Designing a minibinder for a Sulfobacillus thioesterase

The target is a thioesterase from Sulfobacillus.

Target sequence: MSNSPTQWETVVRWAECDAAGIIYHARVFDWFSEARVSWLAEHALSYYHVLRPQGVELLVKSAHAHFRHALAPGDRVRVTIRLQQITPTRATFHYEGFLWREEWILALEGETDHAFVQGGRAQRLDRRHPDIYQAFCESLEITGGMRSSAQQEAQ

Starting binder sequence: MELKDLKVNLINLKTKEVLPGKLTIEEKDGEIKISFKSDDGSKLIHIYLPPDINVEPLIPALEKGEPFIFRPDGYPLEITKNK

The two are predicted to dock like this:
Amino acid sequence: MSNSPTQWETVVRWAECDAAGIIYHARVFDWFSEARVSWLAEHALSYYHVLRPQGVELLVKSAHAHFRHALAPGDRVRVTIRLQQITPTRATFHYEGFLWREEWILALEGETDHAFVQGGRAQRLDRRHPDIYQAFCESLEITGGMRSSAQQEAQ
Amino acid sequence: MELKDLKVNLINLKTKEVLPGKLTIEEKDGEIKISFKSDDGSKLIHIYLPPDINVEPLIPALEKGEPFIFRPDGYPLEITKNK
Repeated sequence: MSNSPTQWETVVRWAECDAAGIIYHARVFDWFSEARVSWLAEHALSYYHVLRPQGVELLVKSAHAHFRHALAPGDRVRVTIRLQQITPTRATFHYEGFLWREEWILALEGETDHAFVQGGRAQRLDRRHPDIYQAFCESLEITGGMRSSAQQEAQ
Repeated sequence: MELKDLKVNLINLKTKEVLPGKLTIEEKDGEIKISFKSDDGSKLIHIYLPPDINVEPLIPALEKGEPFIFRPDGYPLEITKNK
């Protein structure tokens, strides 16, 4: 089995009603979502087998993307994801998107910020599901050496 | 290029839930930023578009109420003008 970082690949498709090309740039959030599902599965936090059966949802509070290069239909795109921050109430993921141009070039970066929700209410994951919270915390130390944002803010 | 603020609804096309908010189109540092902020503060979405994208056709389409669809949660969400 490969130990490569969590990533998700796609090819940019035509959008019939998107003459300006704006809508298919917004599809990057679909790719972020797919990469996030894969990341959860690879880190023993599978949405379908771990989180949802215990009633835990990750509610997107904010999402952003910043493009350095335009995407065009037919472009081959690779999205990588890492857990950037975990607290008892929030998880933040960082994304990088690469275009194939005889080599992979960095074309966009993004971030999603999530609240933990159960039964429609925000919750403290460390109190309600300490094993799930621990799995998130352990995955922060694995994903490229990122630490909690508190450790990074101490600069 | 014209900057716009529009009252809009973010509609989850799967659940039909509606979240009112504001769509802002602005120029920042030579880039175009499109953002949605819900009125209740529960959701913020924004994109800095690549510098070679022409957004001029988007503004009249949004003002006419044409939908802008994307999937930040893995479900199709629609932004439409709020009357």

Every structure here is predicted, and every binding outcome is computed from those structures rather than measured.

1. Binder Y48 makes backbone hydrogen bonds with target A65 and F67 and rests against H66, while binder P51 grazes target R68. Is Y48->H + P51->D predicted to weaken the interaction? Yes, severely, so the starting design remains the baseline. The variant cannot be placed on the target with confidence. A smaller ring at 48 or the loss of proline's rigidity at 51 may unsettle the strand pairing, but their effects cannot be separated.

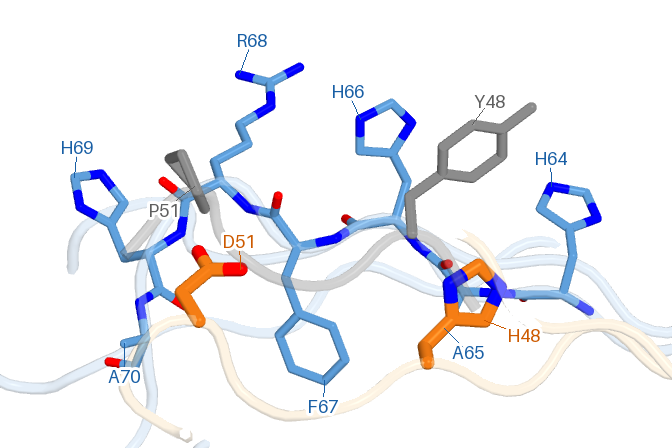
Y48->H + P51->D is overlaid on the baseline pose near target H66, F67 and R68, with old side chains gray, new ones orange and target residues blue. Throughout, dashed lines are the polar contacts of just the one model drawn; the text goes by what most predictions agree on, which may be fewer bonds.

2. Binder D52 lightly touches target A70, and binder F68 lies against target I22 and I23. What is the net effect of D52->I + F68->L on predicted binding? A large net loss, and the pair is dropped. No reliable binding position emerges. Leucine may cover the two isoleucines less well than an aromatic ring does, although the loop mutation could also be responsible.

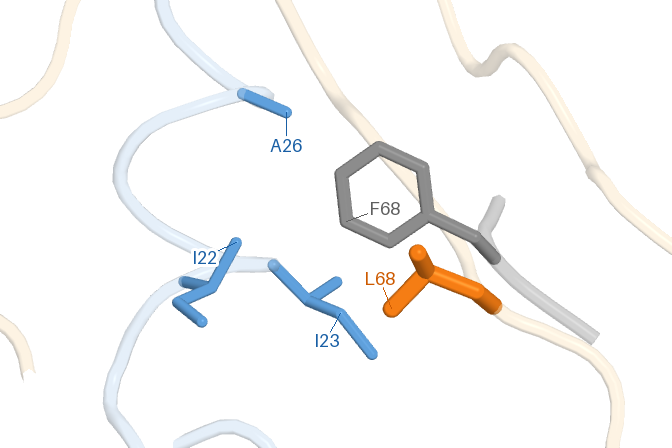
F68->L is overlaid on the baseline pose beside target I22, I23 and A26.

3. Binder L44, in the fourth strand, pairs through its backbone with target K61 and A63. Would the L44->E variant be expected to lose grip? No, its predicted grip tightens, and it becomes the baseline. E44 keeps the same bonds, and binder K14 now approaches the like-charged target R52. These contacts do not explain the gain, though glutamate may suit the positive charge of nearby target K61.

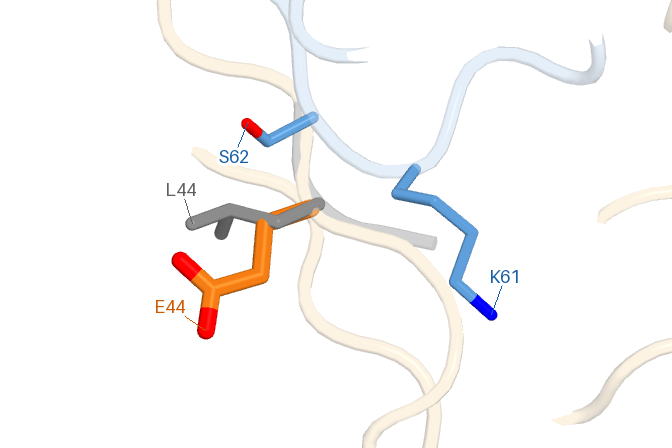
L44->E is shown beside target K61 and S62.

4. Binder S42 has a backbone hydrogen bond to target K61, and binder K43 bonds to the backbone of target V60. Does S42->Q + K43->M raise predicted binding? It doesn't; the result is about flat and the baseline stays. Q42 adds a hydrogen bond to target K61, while M43 only brushes target V60 and K61. The bond gained may offset the bond lost.

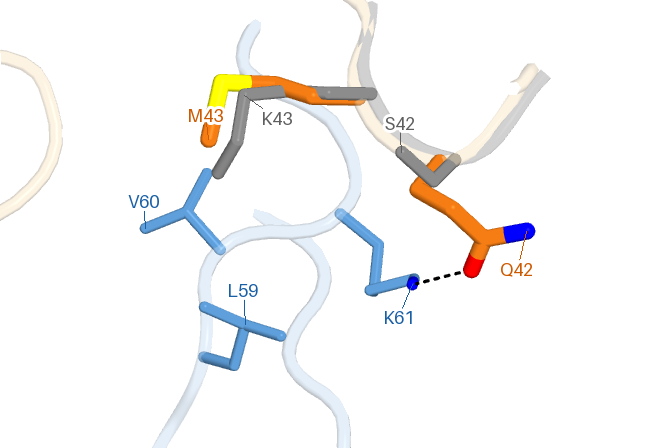
S42->Q + K43->M is shown with target L59, V60 and K61.

5. Binder K16, in the second strand, has no lasting contact with the target. True or false: K16->G would favor binding in the model? False; predicted binding is essentially unaffected, and the mutation is not kept. G16 makes no steady contact either, which probably explains why removing the side chain matters so little.

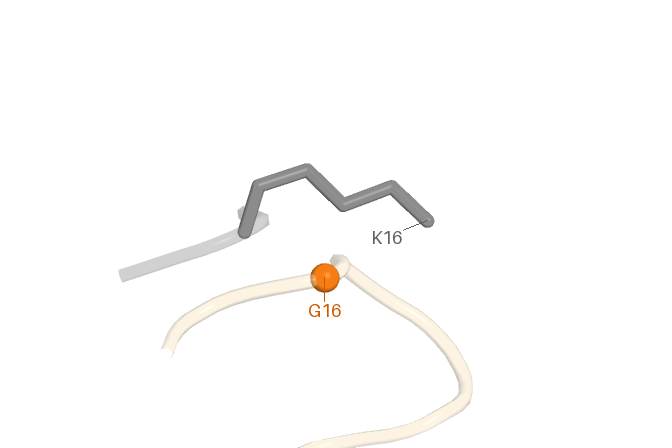
K16->G is shown with no target residue close enough to draw.

6. Binder V55 sits in a loop against target I22. Binder R71, in the fifth strand, forms a salt bridge and a backbone hydrogen bond with target D30, close to the like-charged target R27. Does V55->L + R71->F weaken the modelled interaction? No, it is essentially unaffected, and the baseline stands. L55 still meets target I22, and F71 leans on target D30 without either bond. The salt bridge may be dispensable, or relief of the repulsion may compensate for its loss.

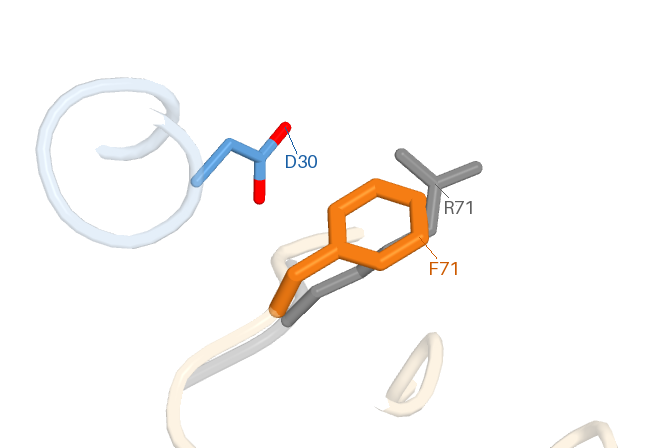
R71->F is shown next to target D30.

7. Binder I47, in the fourth strand, nestles among target A26, F29 and F67. What is the net effect of I47->Y on computed binding? A net loss, so isoleucine stays. Y47 still reaches target A26 and F29 but exchanges F67 for A65, and binder L49 loses target H25. The longer, polar-tipped ring probably fits this hydrophobic patch less well.

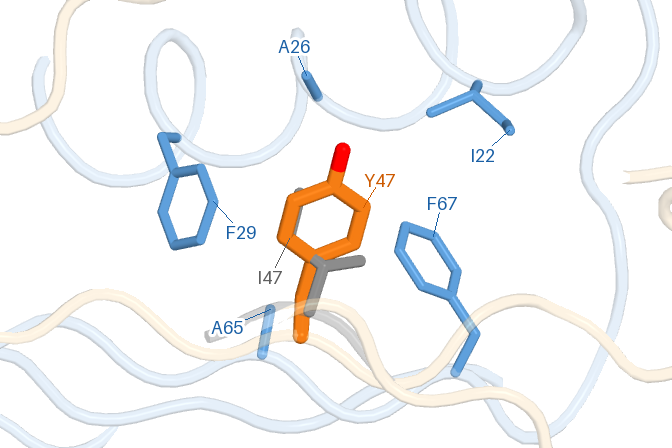
I47->Y is shown among target I22, A26, F29, A65 and F67.

8. Binder L49 ends the fourth strand and contacts target I22, H25 and F67. Would the L49->P variant lose grip in the model? No, its predicted grip stays about the same, and the baseline is unchanged. P49 only skims target F67, and binder L58 leaves target I22, but binder F70 gains target F29. That repacking may make up for the lost contacts.

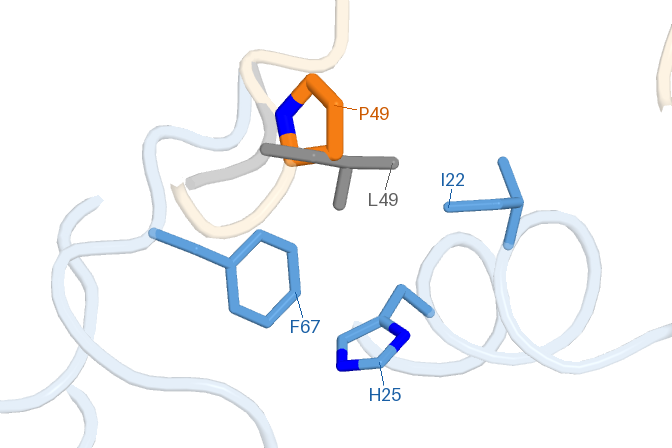
L49->P is shown with target I22, H25 and F67.

9. Binder I45, in the fourth strand, presses against target F29. Does I45->K raise predicted binding? It doesn't; it lowers it sharply, and the mutation is discarded. The model finds no dependable arrangement of the complex. A likely reason is the cost of burying a charge against phenylalanine, between binder residues whose backbones pair with the target.

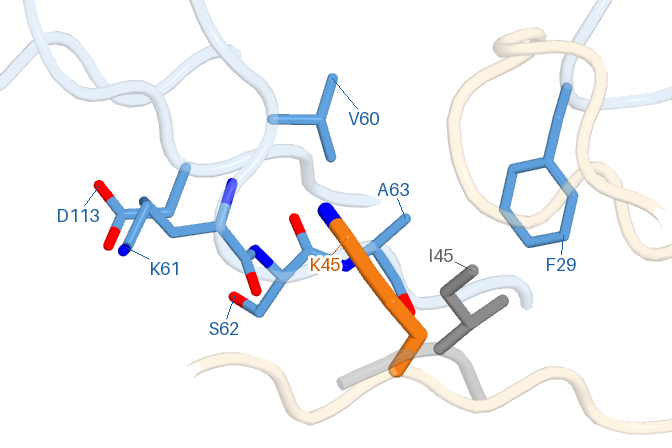
I45->K is overlaid on the baseline pose near target F29, V60 and A63.

10. Binder K43 hydrogen-bonds to the backbone of target V60, and P57, in the binder's helix, rests on target A20. True or false: K43->V + P57->M would favor predicted binding? False; it hardly changes, and neither mutation is kept. V43 grazes target V60 and K61, and M57 grazes target A19 and A20. The binder shifts, parting its L49 from target H25 and its V55 from target I22. The contacts do not explain why this costs so little.

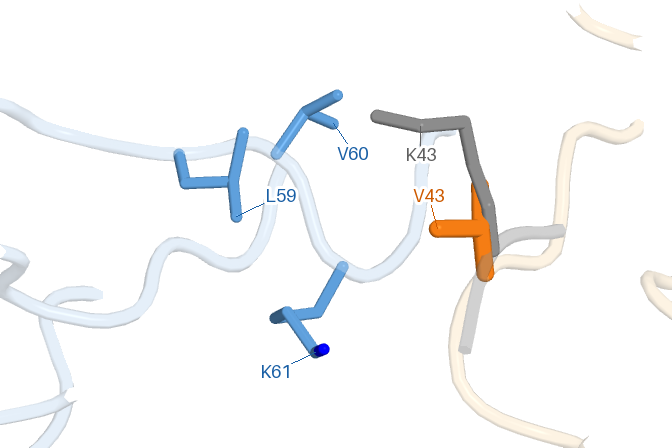
K43->V is shown beside target L59, V60 and K61.

11. Binder P72, in the fifth strand, makes a backbone hydrogen bond to target R36. Is P72->L predicted to weaken the interaction? No, the modelled interaction tightens, and P72->L joins L44->E in the baseline. L72 settles against target F29, and binder D73 gains a salt bridge to target R36, although binder P50 loses target H69. Leucine probably helps by covering the aromatic ring, and removing proline may let the adjacent aspartate reach its partner.

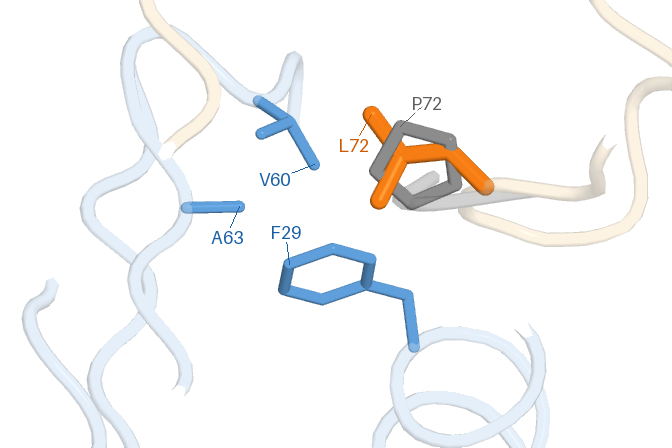
P72->L is shown with target F29, V60 and A63.

12. Binder D73, in a loop, now forms that salt bridge with target R36 and lies against target V60. What is the net effect of D73->K on predicted binding? A large net loss, so aspartate stays. K73 makes only a glancing contact with target S33. Binder R71 also loses its salt bridge to target D30, and binder I53 leaves target A70. Reversing the charge probably turns attraction to target R36 into repulsion.

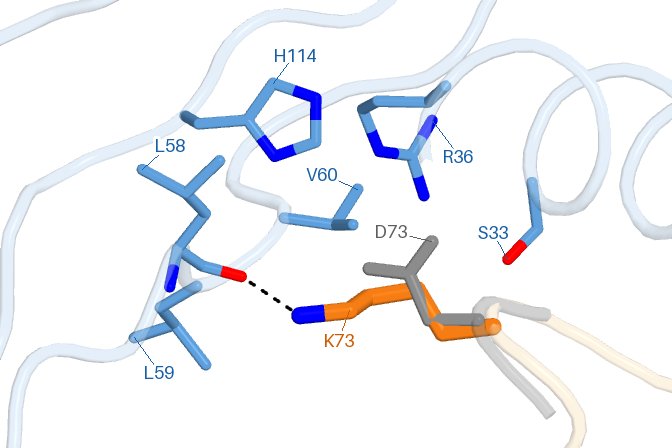
D73->K is shown near target S33, R36 and V60.

13. Binder K43 still bonds to the backbone of target V60, while binder I69, in the fifth strand, just reaches target I23. Would the K43->L + I69->F variant be expected to lose grip? No, its predicted grip tightens, and both mutations enter the baseline. L43 fits against target V60 and K61, whereas F69 still only grazes target I23. Leucine may fill this spot better than methionine or valine, which only brush it, but neither mutation is tested alone.

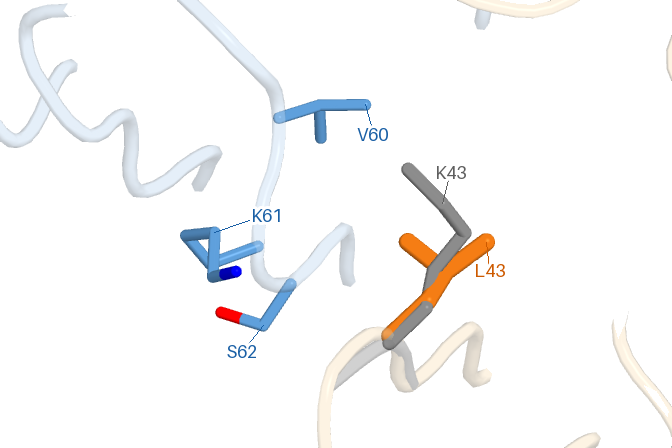
K43->L is shown beside target V60, K61 and S62.

14. Binder I53 lies in a loop against target H25 and A70, and A61, in the binder's helix, has no steady target contact. Does I53->V + A61->M raise predicted binding? It does, and both are carried forward. V53 keeps the same partners, and M61 brushes target A19. Binder I47 moves from target A26 and F29 to H25, binder F68 picks up target A26, and binder I34 leaves target I22. The gain may come from this wider repacking and cannot be assigned to either mutation.

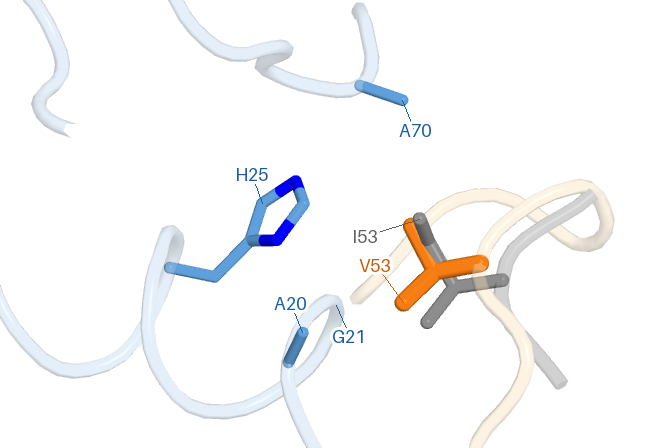
I53->V is shown with target A20, G21, H25 and A70.

15. Binder V55 still contacts target I22 from its loop. True or false: relative to the baseline, V55->M would favor predicted binding? False; it is predicted to disfavor binding, and valine stays. M55 also contacts target I22, but binder I47 returns from target H25 to A26 and F29, and binder I34 regains target I22. Since leucine is tolerated here in round 6, alongside another mutation, methionine's extra length may be what undoes much of the recent repacking.

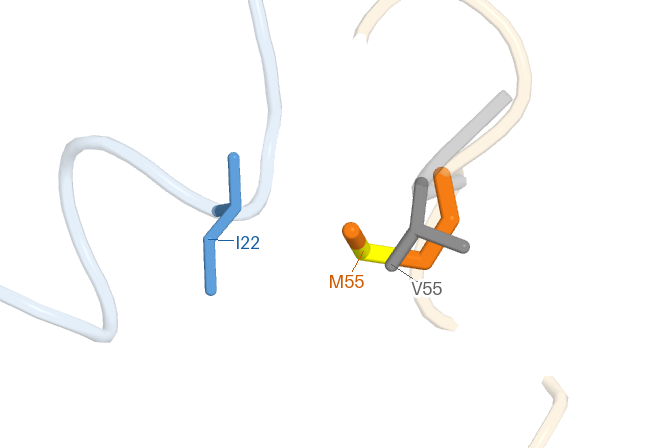
V55->M is shown next to target I22.

16. Binder D73 pairs with target R36 and touches target V60, while binder G74 skims target S33. Does D73->Q + G74->T weaken the modelled interaction? Yes, it does, and the baseline is retained. Q73 has a backbone hydrogen bond to target S33 but no salt bridge, and T74 grazes target S33 and V37. The binder shifts, and its F68 leaves target I22 and I23. Losing the negative charge is a plausible cause, consistent with round 12, though replacing the flexible glycine may contribute.

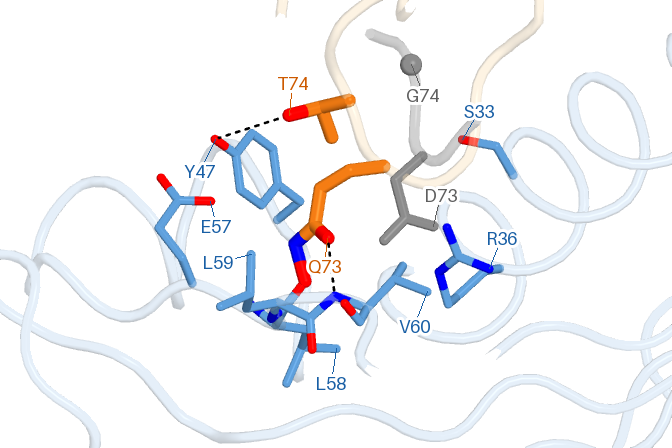
D73->Q + G74->T is shown near target S33, R36 and V60.

The best design overall comes from round 14 and carries K43->L + L44->E + I53->V + A61->M + I69->F + P72->L. Its interface is modelled with confidence, and its predicted binding is far better than that of the starting design.

Final binder sequence: MELKDLKVNLINLKTKEVLPGKLTIEEKDGEIKISFKSDDGSLEIHIYLPPDVNVEPLIPMLEKGEPFFFRLDGYPLEITKNK

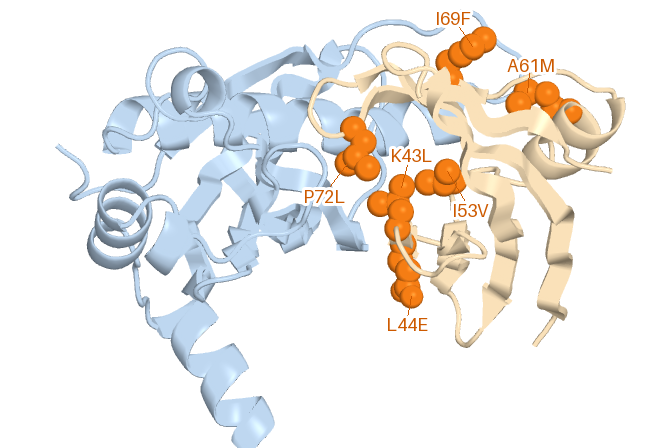
The final complex is shown with the target pale blue, the binder pale orange and side chains that differ from the start as orange spheres.

For this target, the predictions favor a binder strand whose positions 44, 46 and 48 pair through the backbone with target K61, A63, A65 and F67, with glutamate preferred to leucine at 44. Around it they favor nonpolar side chains that fit closely: binder I45 and L72 on target F29, binder I47 on target H25 and F67, and probably binder L43 on target V60 and K61. Compact valines at binder 53 and 55 appear to suit target H25 and I22, and binder F68 covers target I22, I23 and A26. The clearest charge preference is for an acidic residue at binder 73, facing target R36.

The predictions disfavor lysine at binder 45 or 73, tyrosine at 47 and methionine at 55. They also suggest caution in replacing binder Y48 or F68, although that evidence comes from paired mutations. Binder positions 16, 49 and 71 appear more forgiving, at least for the substitutions tried.